User: The target is the phosphocarrier protein HPr from a Deltaproteobacteria bacterium.

Target sequence: MIVEETFEIVNEKGMHARAAGKVVALAKQFESEIYLIKDGNAVDAKSILEMMTLAAAKGSKVTVRAEGRDAQTAVAAIGAVIEDKFGEEA

Starting nanobody, numbered sequentially along the chain: EVQLVESGGGLVQTGDSLRLSCAASGSIFSNRTMAWFRQAPGKQRELVARVNSGSVAYYADFAKVRFTISRDTAKQTVYLQMSSLRPEDTAVYYCAVVADARVYWGQGTQVTVSS

Reply: However plausible they seem, the structures and binding effects here are all computed, not measured.

User: Does the first swap, N52T in the binder's CDR2, reduce its hold on the target?

Reply: No, the predicted hold becomes firmer. N52 only grazes the target's E83, whereas T52 rests against it, and the binder's T33 gains a hydrogen bond to that same glutamate. The binder's Y58 slips off the target's E5, but the compact, branched threonine seems to fit well enough to compensate. T52 is carried forward.

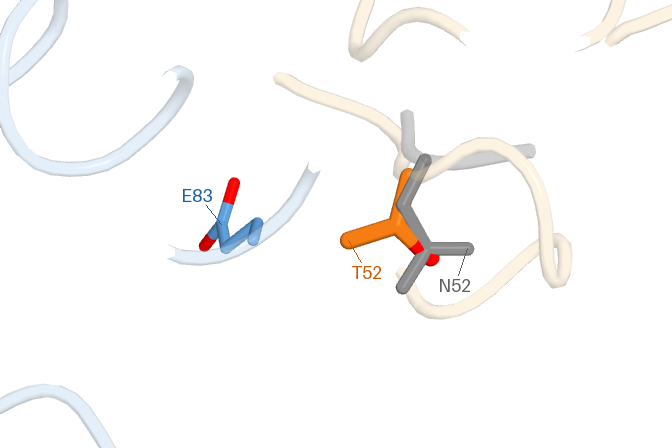
N52T beside the target's E83, with the old side chain in gray, the new one in orange and target residues in blue. The close-ups each come from a single predicted structure, whose polar contacts are dashed; the text follows the consensus of the predictions, so the two can differ.

User: How does V103L, in CDR3, fare against the best design so far?

Reply: It fares about equally in the predictions. Valine and leucine both lie against the target's F30, a similar hydrophobic contact. Elsewhere, the binder's V98 gains contact with the target's V81, while its A101 trades contact with the target's A25 for a backbone hydrogen bond to Q29. These shifts may cancel out, and V103 stays.

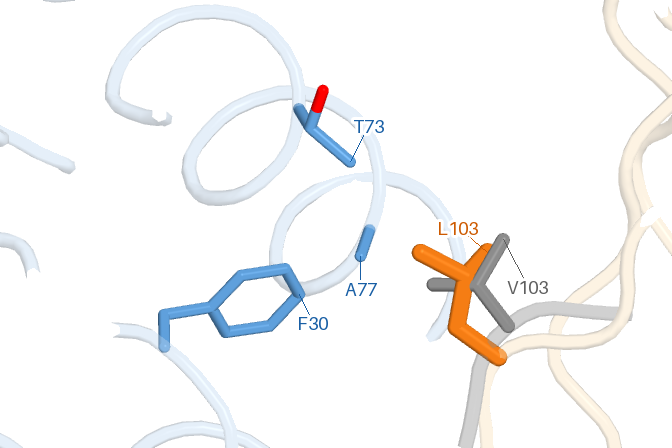
V103L with the target's F30, T73 and A77.

User: Is R102W, also in CDR3, a gain, a loss or neutral for binding?

Reply: A predicted loss. R102 only brushes the target's L26, while the tryptophan leans on the target's Q29 and the binder's A101 gains contact with L26. Those added contacts do not explain the decline. Removing a charge or adding a bulky ring may carry a cost of its own, and R102 stays.

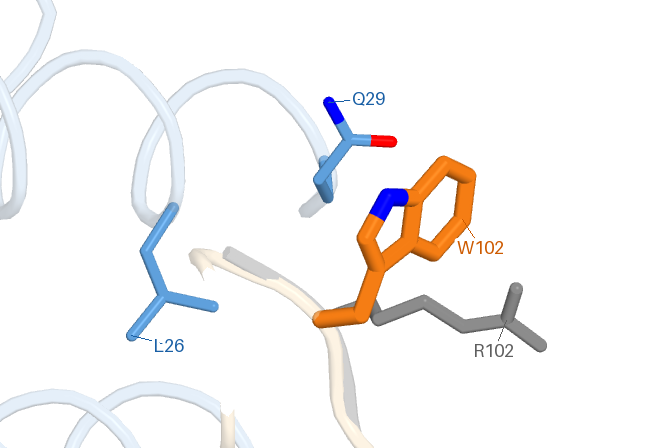
R102W with the target's L26 and Q29.

User: Does T52D weaken the binder's grip?

Reply: Yes, the modelled grip is reduced. Aspartate gives up threonine's contact with the target's E83, plausibly because the negative charges repel. The binder also loses the hydrogen bond from T33 to E83 and the contact of R32 with the target's D84. Its F37 and Y58 pick up the target's A76 and E5, respectively, but T52 remains the choice.

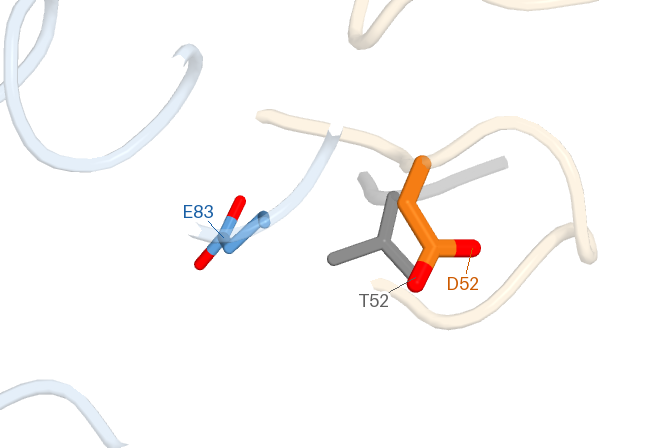
T52D beside the target's E83.

User: How does R50K, in CDR2, compare with the best design so far?

Reply: It is predicted to fare far worse. R50 forms salt bridges with the target's E5 and E83 and lies against F7 and E83. Lysine keeps only the bridge to E83, and the binder's R32, T33 and T52 also lose contacts with the target's E83 and D84. Positive charge alone is apparently insufficient: arginine's broad, flat guanidinium group can span both glutamates in a way that lysine's small tip probably cannot. R50 stays.

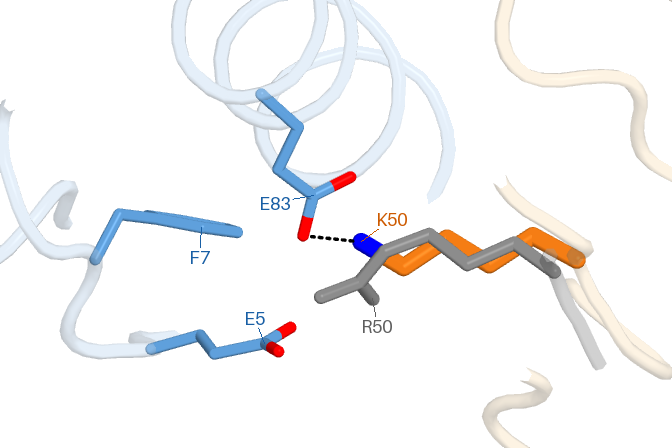
R50K with the target's E5, F7 and E83.

User: How would you label N31G in CDR1, Y58V in CDR2 and V103L together: gain, loss or neutral?

Reply: Neutral, by prediction. Binder position 31 skims the target's D84 before and after, position 58 stays in faint contact with E5, and position 103 still meets F30. The shifts at the binder's V98 and A101 seen with V103L alone recur, and its R32 loses contact with D84. The set seems tolerated, but it is not carried forward.

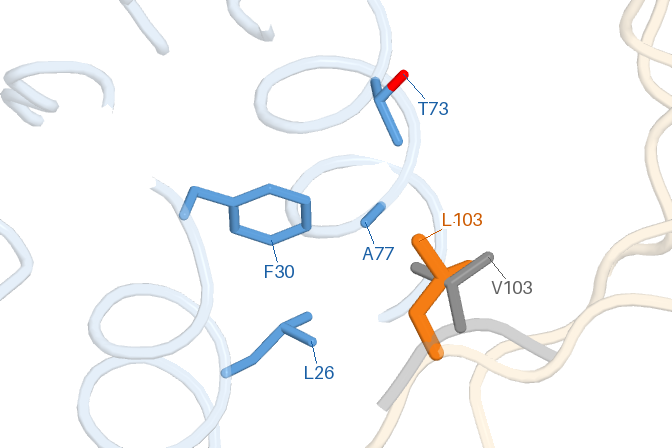
V103L, one of this step's swaps, with the target's L26, F30, T73 and A77.

User: Does T52G loosen the hold on the target?

Reply: Yes, the computed hold is looser. Glycine has no side chain to set against the target's E83, and the binder's T33 loses its hydrogen bond to that residue. Since this happens without adding a charge, threonine probably contributes through its own shape and by supporting the nearby bond. T52 is retained.

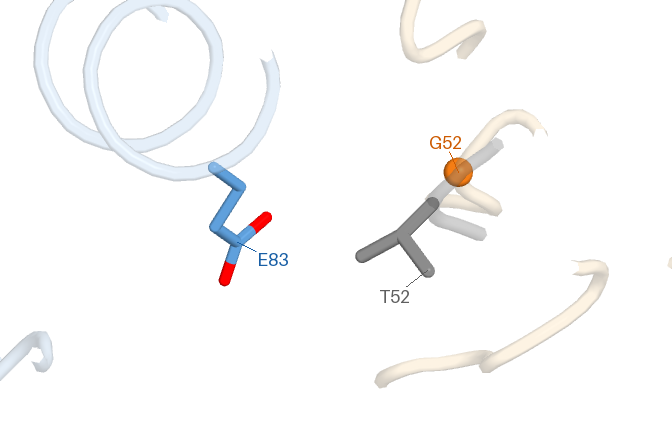
T52G beside the target's E83.

User: How does the combination of R50Y, Y58F and V103G fare?

Reply: Far worse than the best design so far, according to the predictions. The variant has no reliable placement on the target, so its contacts cannot be read. Tyrosine cannot form R50's salt bridges to the target's E5 and E83, glycine removes the side chain that meets F30, and Y58F drops a hydroxyl at the edge of the interface. This step cannot apportion the blame, and none of the swaps is kept.

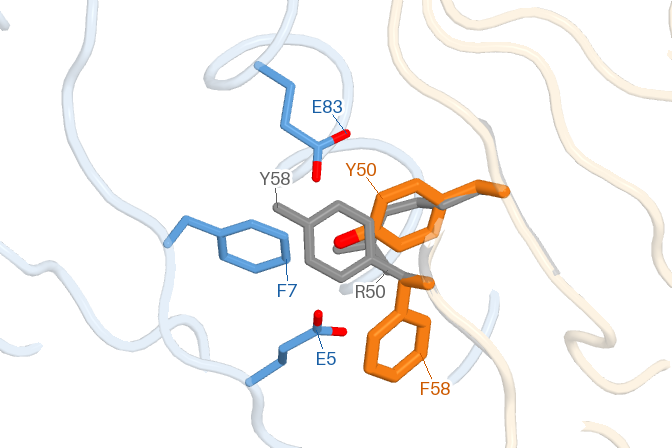
R50Y and Y58F with the target's E5, F7 and E83, the variant laid onto the earlier design's pose.

User: Gain, loss or neutral for Y58V together with A99V and A101V in CDR3?

Reply: A predicted gain. Where A101 touches only the target's A25, V101 nestles against both K22 and A25 and makes a backbone hydrogen bond to Q29. V58 only grazes the target's E5, and position 99 has no lasting contact as either residue. The binder's V98 gains the target's V81, while its L47 and V103 lose contact with A76 and F30, respectively.

A larger hydrophobic side chain at 101 plausibly covers more of this helical surface, but the swaps come together, so none can take the credit alone. All three are carried forward.

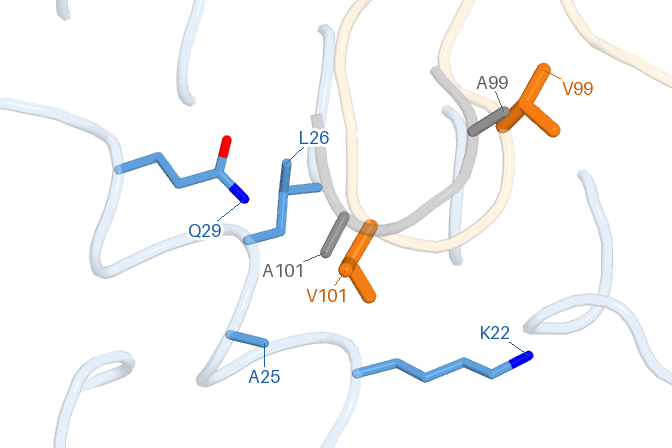
A101V and A99V with the target's K22, A25, L26 and Q29.

User: Does T52Y reduce how well the binder holds on?

Reply: Yes, the predicted hold is greatly reduced. Tyrosine lies against the target's E83 just as threonine does, and no other contact changes, so the contacts leave the drop unexplained. One possibility is that a large ring fits poorly in a place suited to a compact side chain. T52 stays.

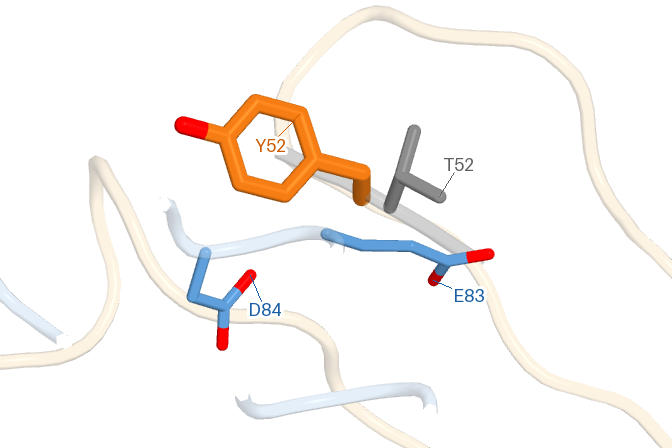
T52Y with the target's E83 and D84.

User: How do R32N in CDR1, T52I and V101S together compare with the best design so far?

Reply: They fare far worse in the model, which cannot settle on how this variant sits on the target. Each swap alters a contacting residue. R32N removes a positive charge beside the target's D84, T52I removes a hydroxyl beside E83, and V101S puts a small polar group where valine meets K22 and A25. Any of these could matter, and all are discarded.

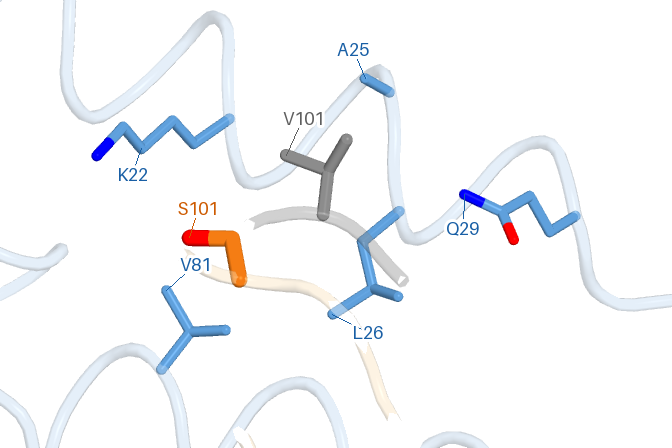
V101S with the target's K22, A25, L26, Q29 and V81, the variant laid onto the earlier design's pose.

User: Which label fits M34V, in CDR1: gain, loss or neutral?

Reply: Gain, in the predictions. Neither methionine nor valine makes lasting contact with the target, and the other contacts are unchanged, so they offer no explanation. This position usually points into a nanobody's core, and valine might help set the loop carrying the binder's R32 and T33, though that is conjecture. V34 is carried forward.

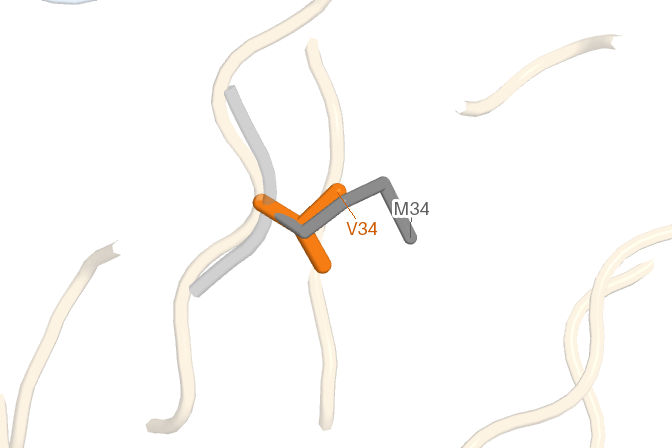
M34V, with no target residue close enough to be drawn.

User: Does N31G on its own weaken the hold?

Reply: No, the expected hold is about the same. Asparagine and glycine both make only glancing contact with the target's D84, which suggests that this side chain contributes little. N31 stays.

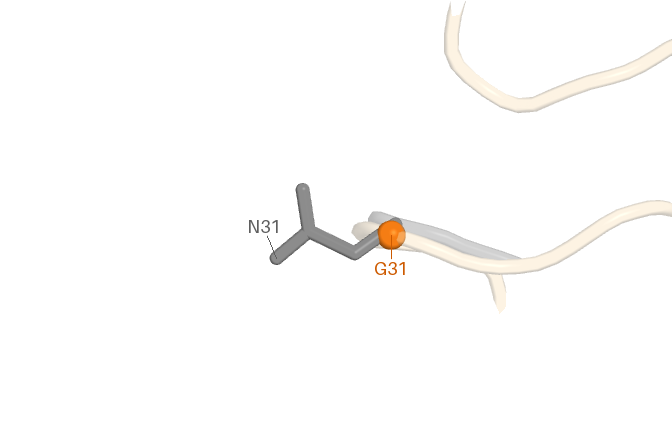
N31G, with no target residue near enough to be shown.

User: How does R50Y alone fare against the best design so far?

Reply: It is predicted to fare far worse, and no dependable bound arrangement emerges. An uncharged ring replaces the arginine that bridges the target's E5 and E83 and rests against F7. This swap is therefore damaging even without the others that accompany it earlier. Taken with R50K, it suggests that the site needs both arginine's charge and its shape, so R50 is retained.

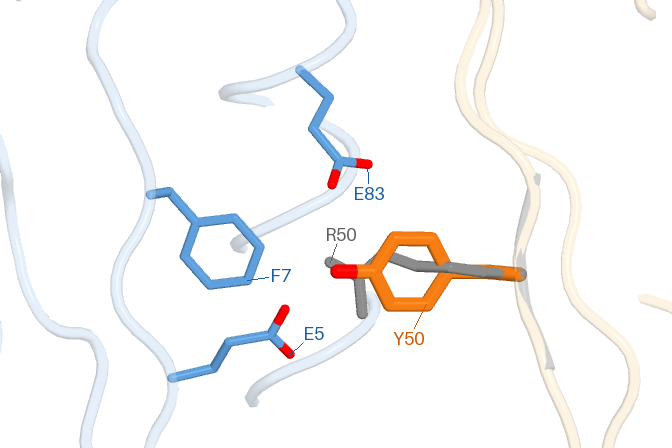
R50Y with the target's E5, F7 and E83, the variant laid onto the earlier design's pose.

User: Is I28T in CDR1, combined with S55G and V56I in CDR2, a gain, a loss or neutral?

Reply: Neutral, as computed. None of these binder positions keeps in touch with the target before or after. They sit in the loops but outside the interface, which probably explains why the changes in size and polarity are tolerated. The set is not kept.

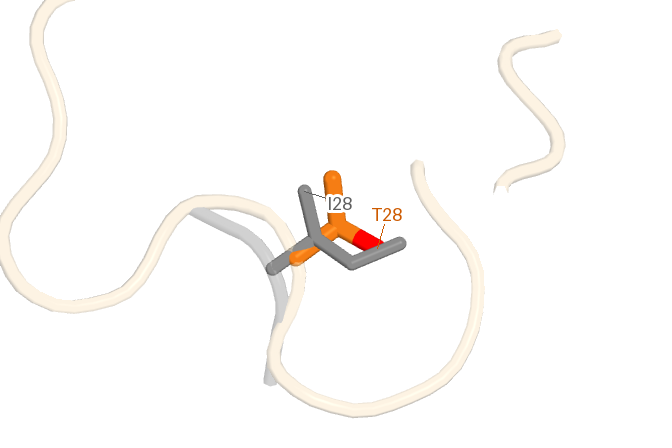
I28T, one of this step's swaps, with no target residue close enough to be drawn.

User: Does D100E, in CDR3, reduce the binder's hold?

Reply: No, the predicted hold is essentially unaffected. D100 lightly brushes the target's K22 and V81, and the longer glutamate makes no lasting contact. It keeps the negative charge but forms no salt bridge with K22, so little seems to be gained or lost. D100 stays.

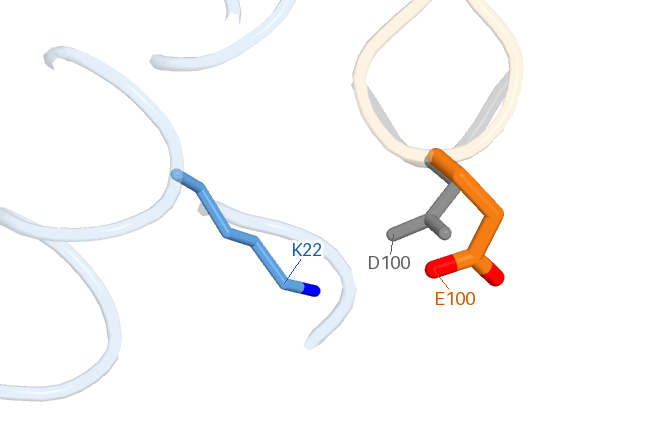
D100E near the target's K22.

User: Which design is best overall, and what does this target want from a binder?

Reply: The best design carries M34V, N52T, Y58V, A99V and A101V. It is predicted to bind far better than the starting nanobody, and its interface is modelled with confidence.

Final sequence: EVQLVESGGGLVQTGDSLRLSCAASGSIFSNRTVAWFRQAPGKQRELVARVTSGSVAVYADFAKVRFTISRDTAKQTVYLQMSSLRPEDTAVYYCAVVVDVRVYWGQGTQVTVSS

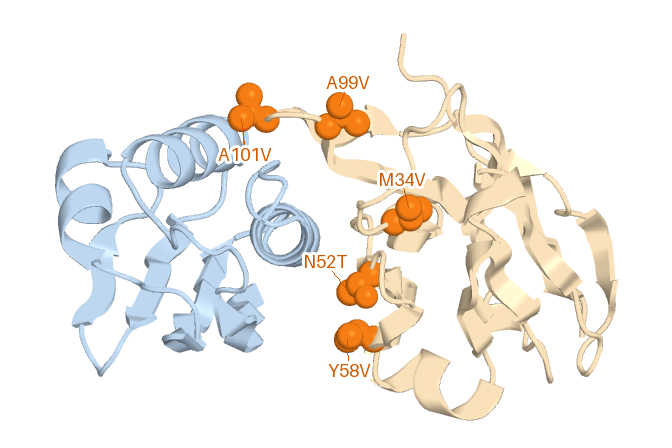
The whole final complex, with the target in pale blue, the binder in pale orange and the side chains that differ from the start as orange spheres.

At the target's acidic patch, the predictions favor arginine at binder position 50, bridging E5 and E83 and lying against F7. They favor a compact, uncharged threonine at 52, next to E83. The binder's T33 hydrogen-bonds to E83 and D84 and touches A80, while its R32 rests against D84.

Along the target's helices, the favored design uses modest hydrophobic side chains: V98 against A77 and V81, and V101 against K22 and A25, with a backbone hydrogen bond to Q29. The framework contributes too, with F37 and W105 meeting the target's T73, Q44 meeting R69 and the L47 backbone bonding to Q72, though no step tests these. Away from the interface, valine is preferred to methionine at binder position 34.

The predictions disfavor lysine or tyrosine at binder position 50, aspartate, glycine or tyrosine at 52, and tryptophan at 102. They leave more freedom at 31, 100 and 103, where the individual swaps tried make little difference.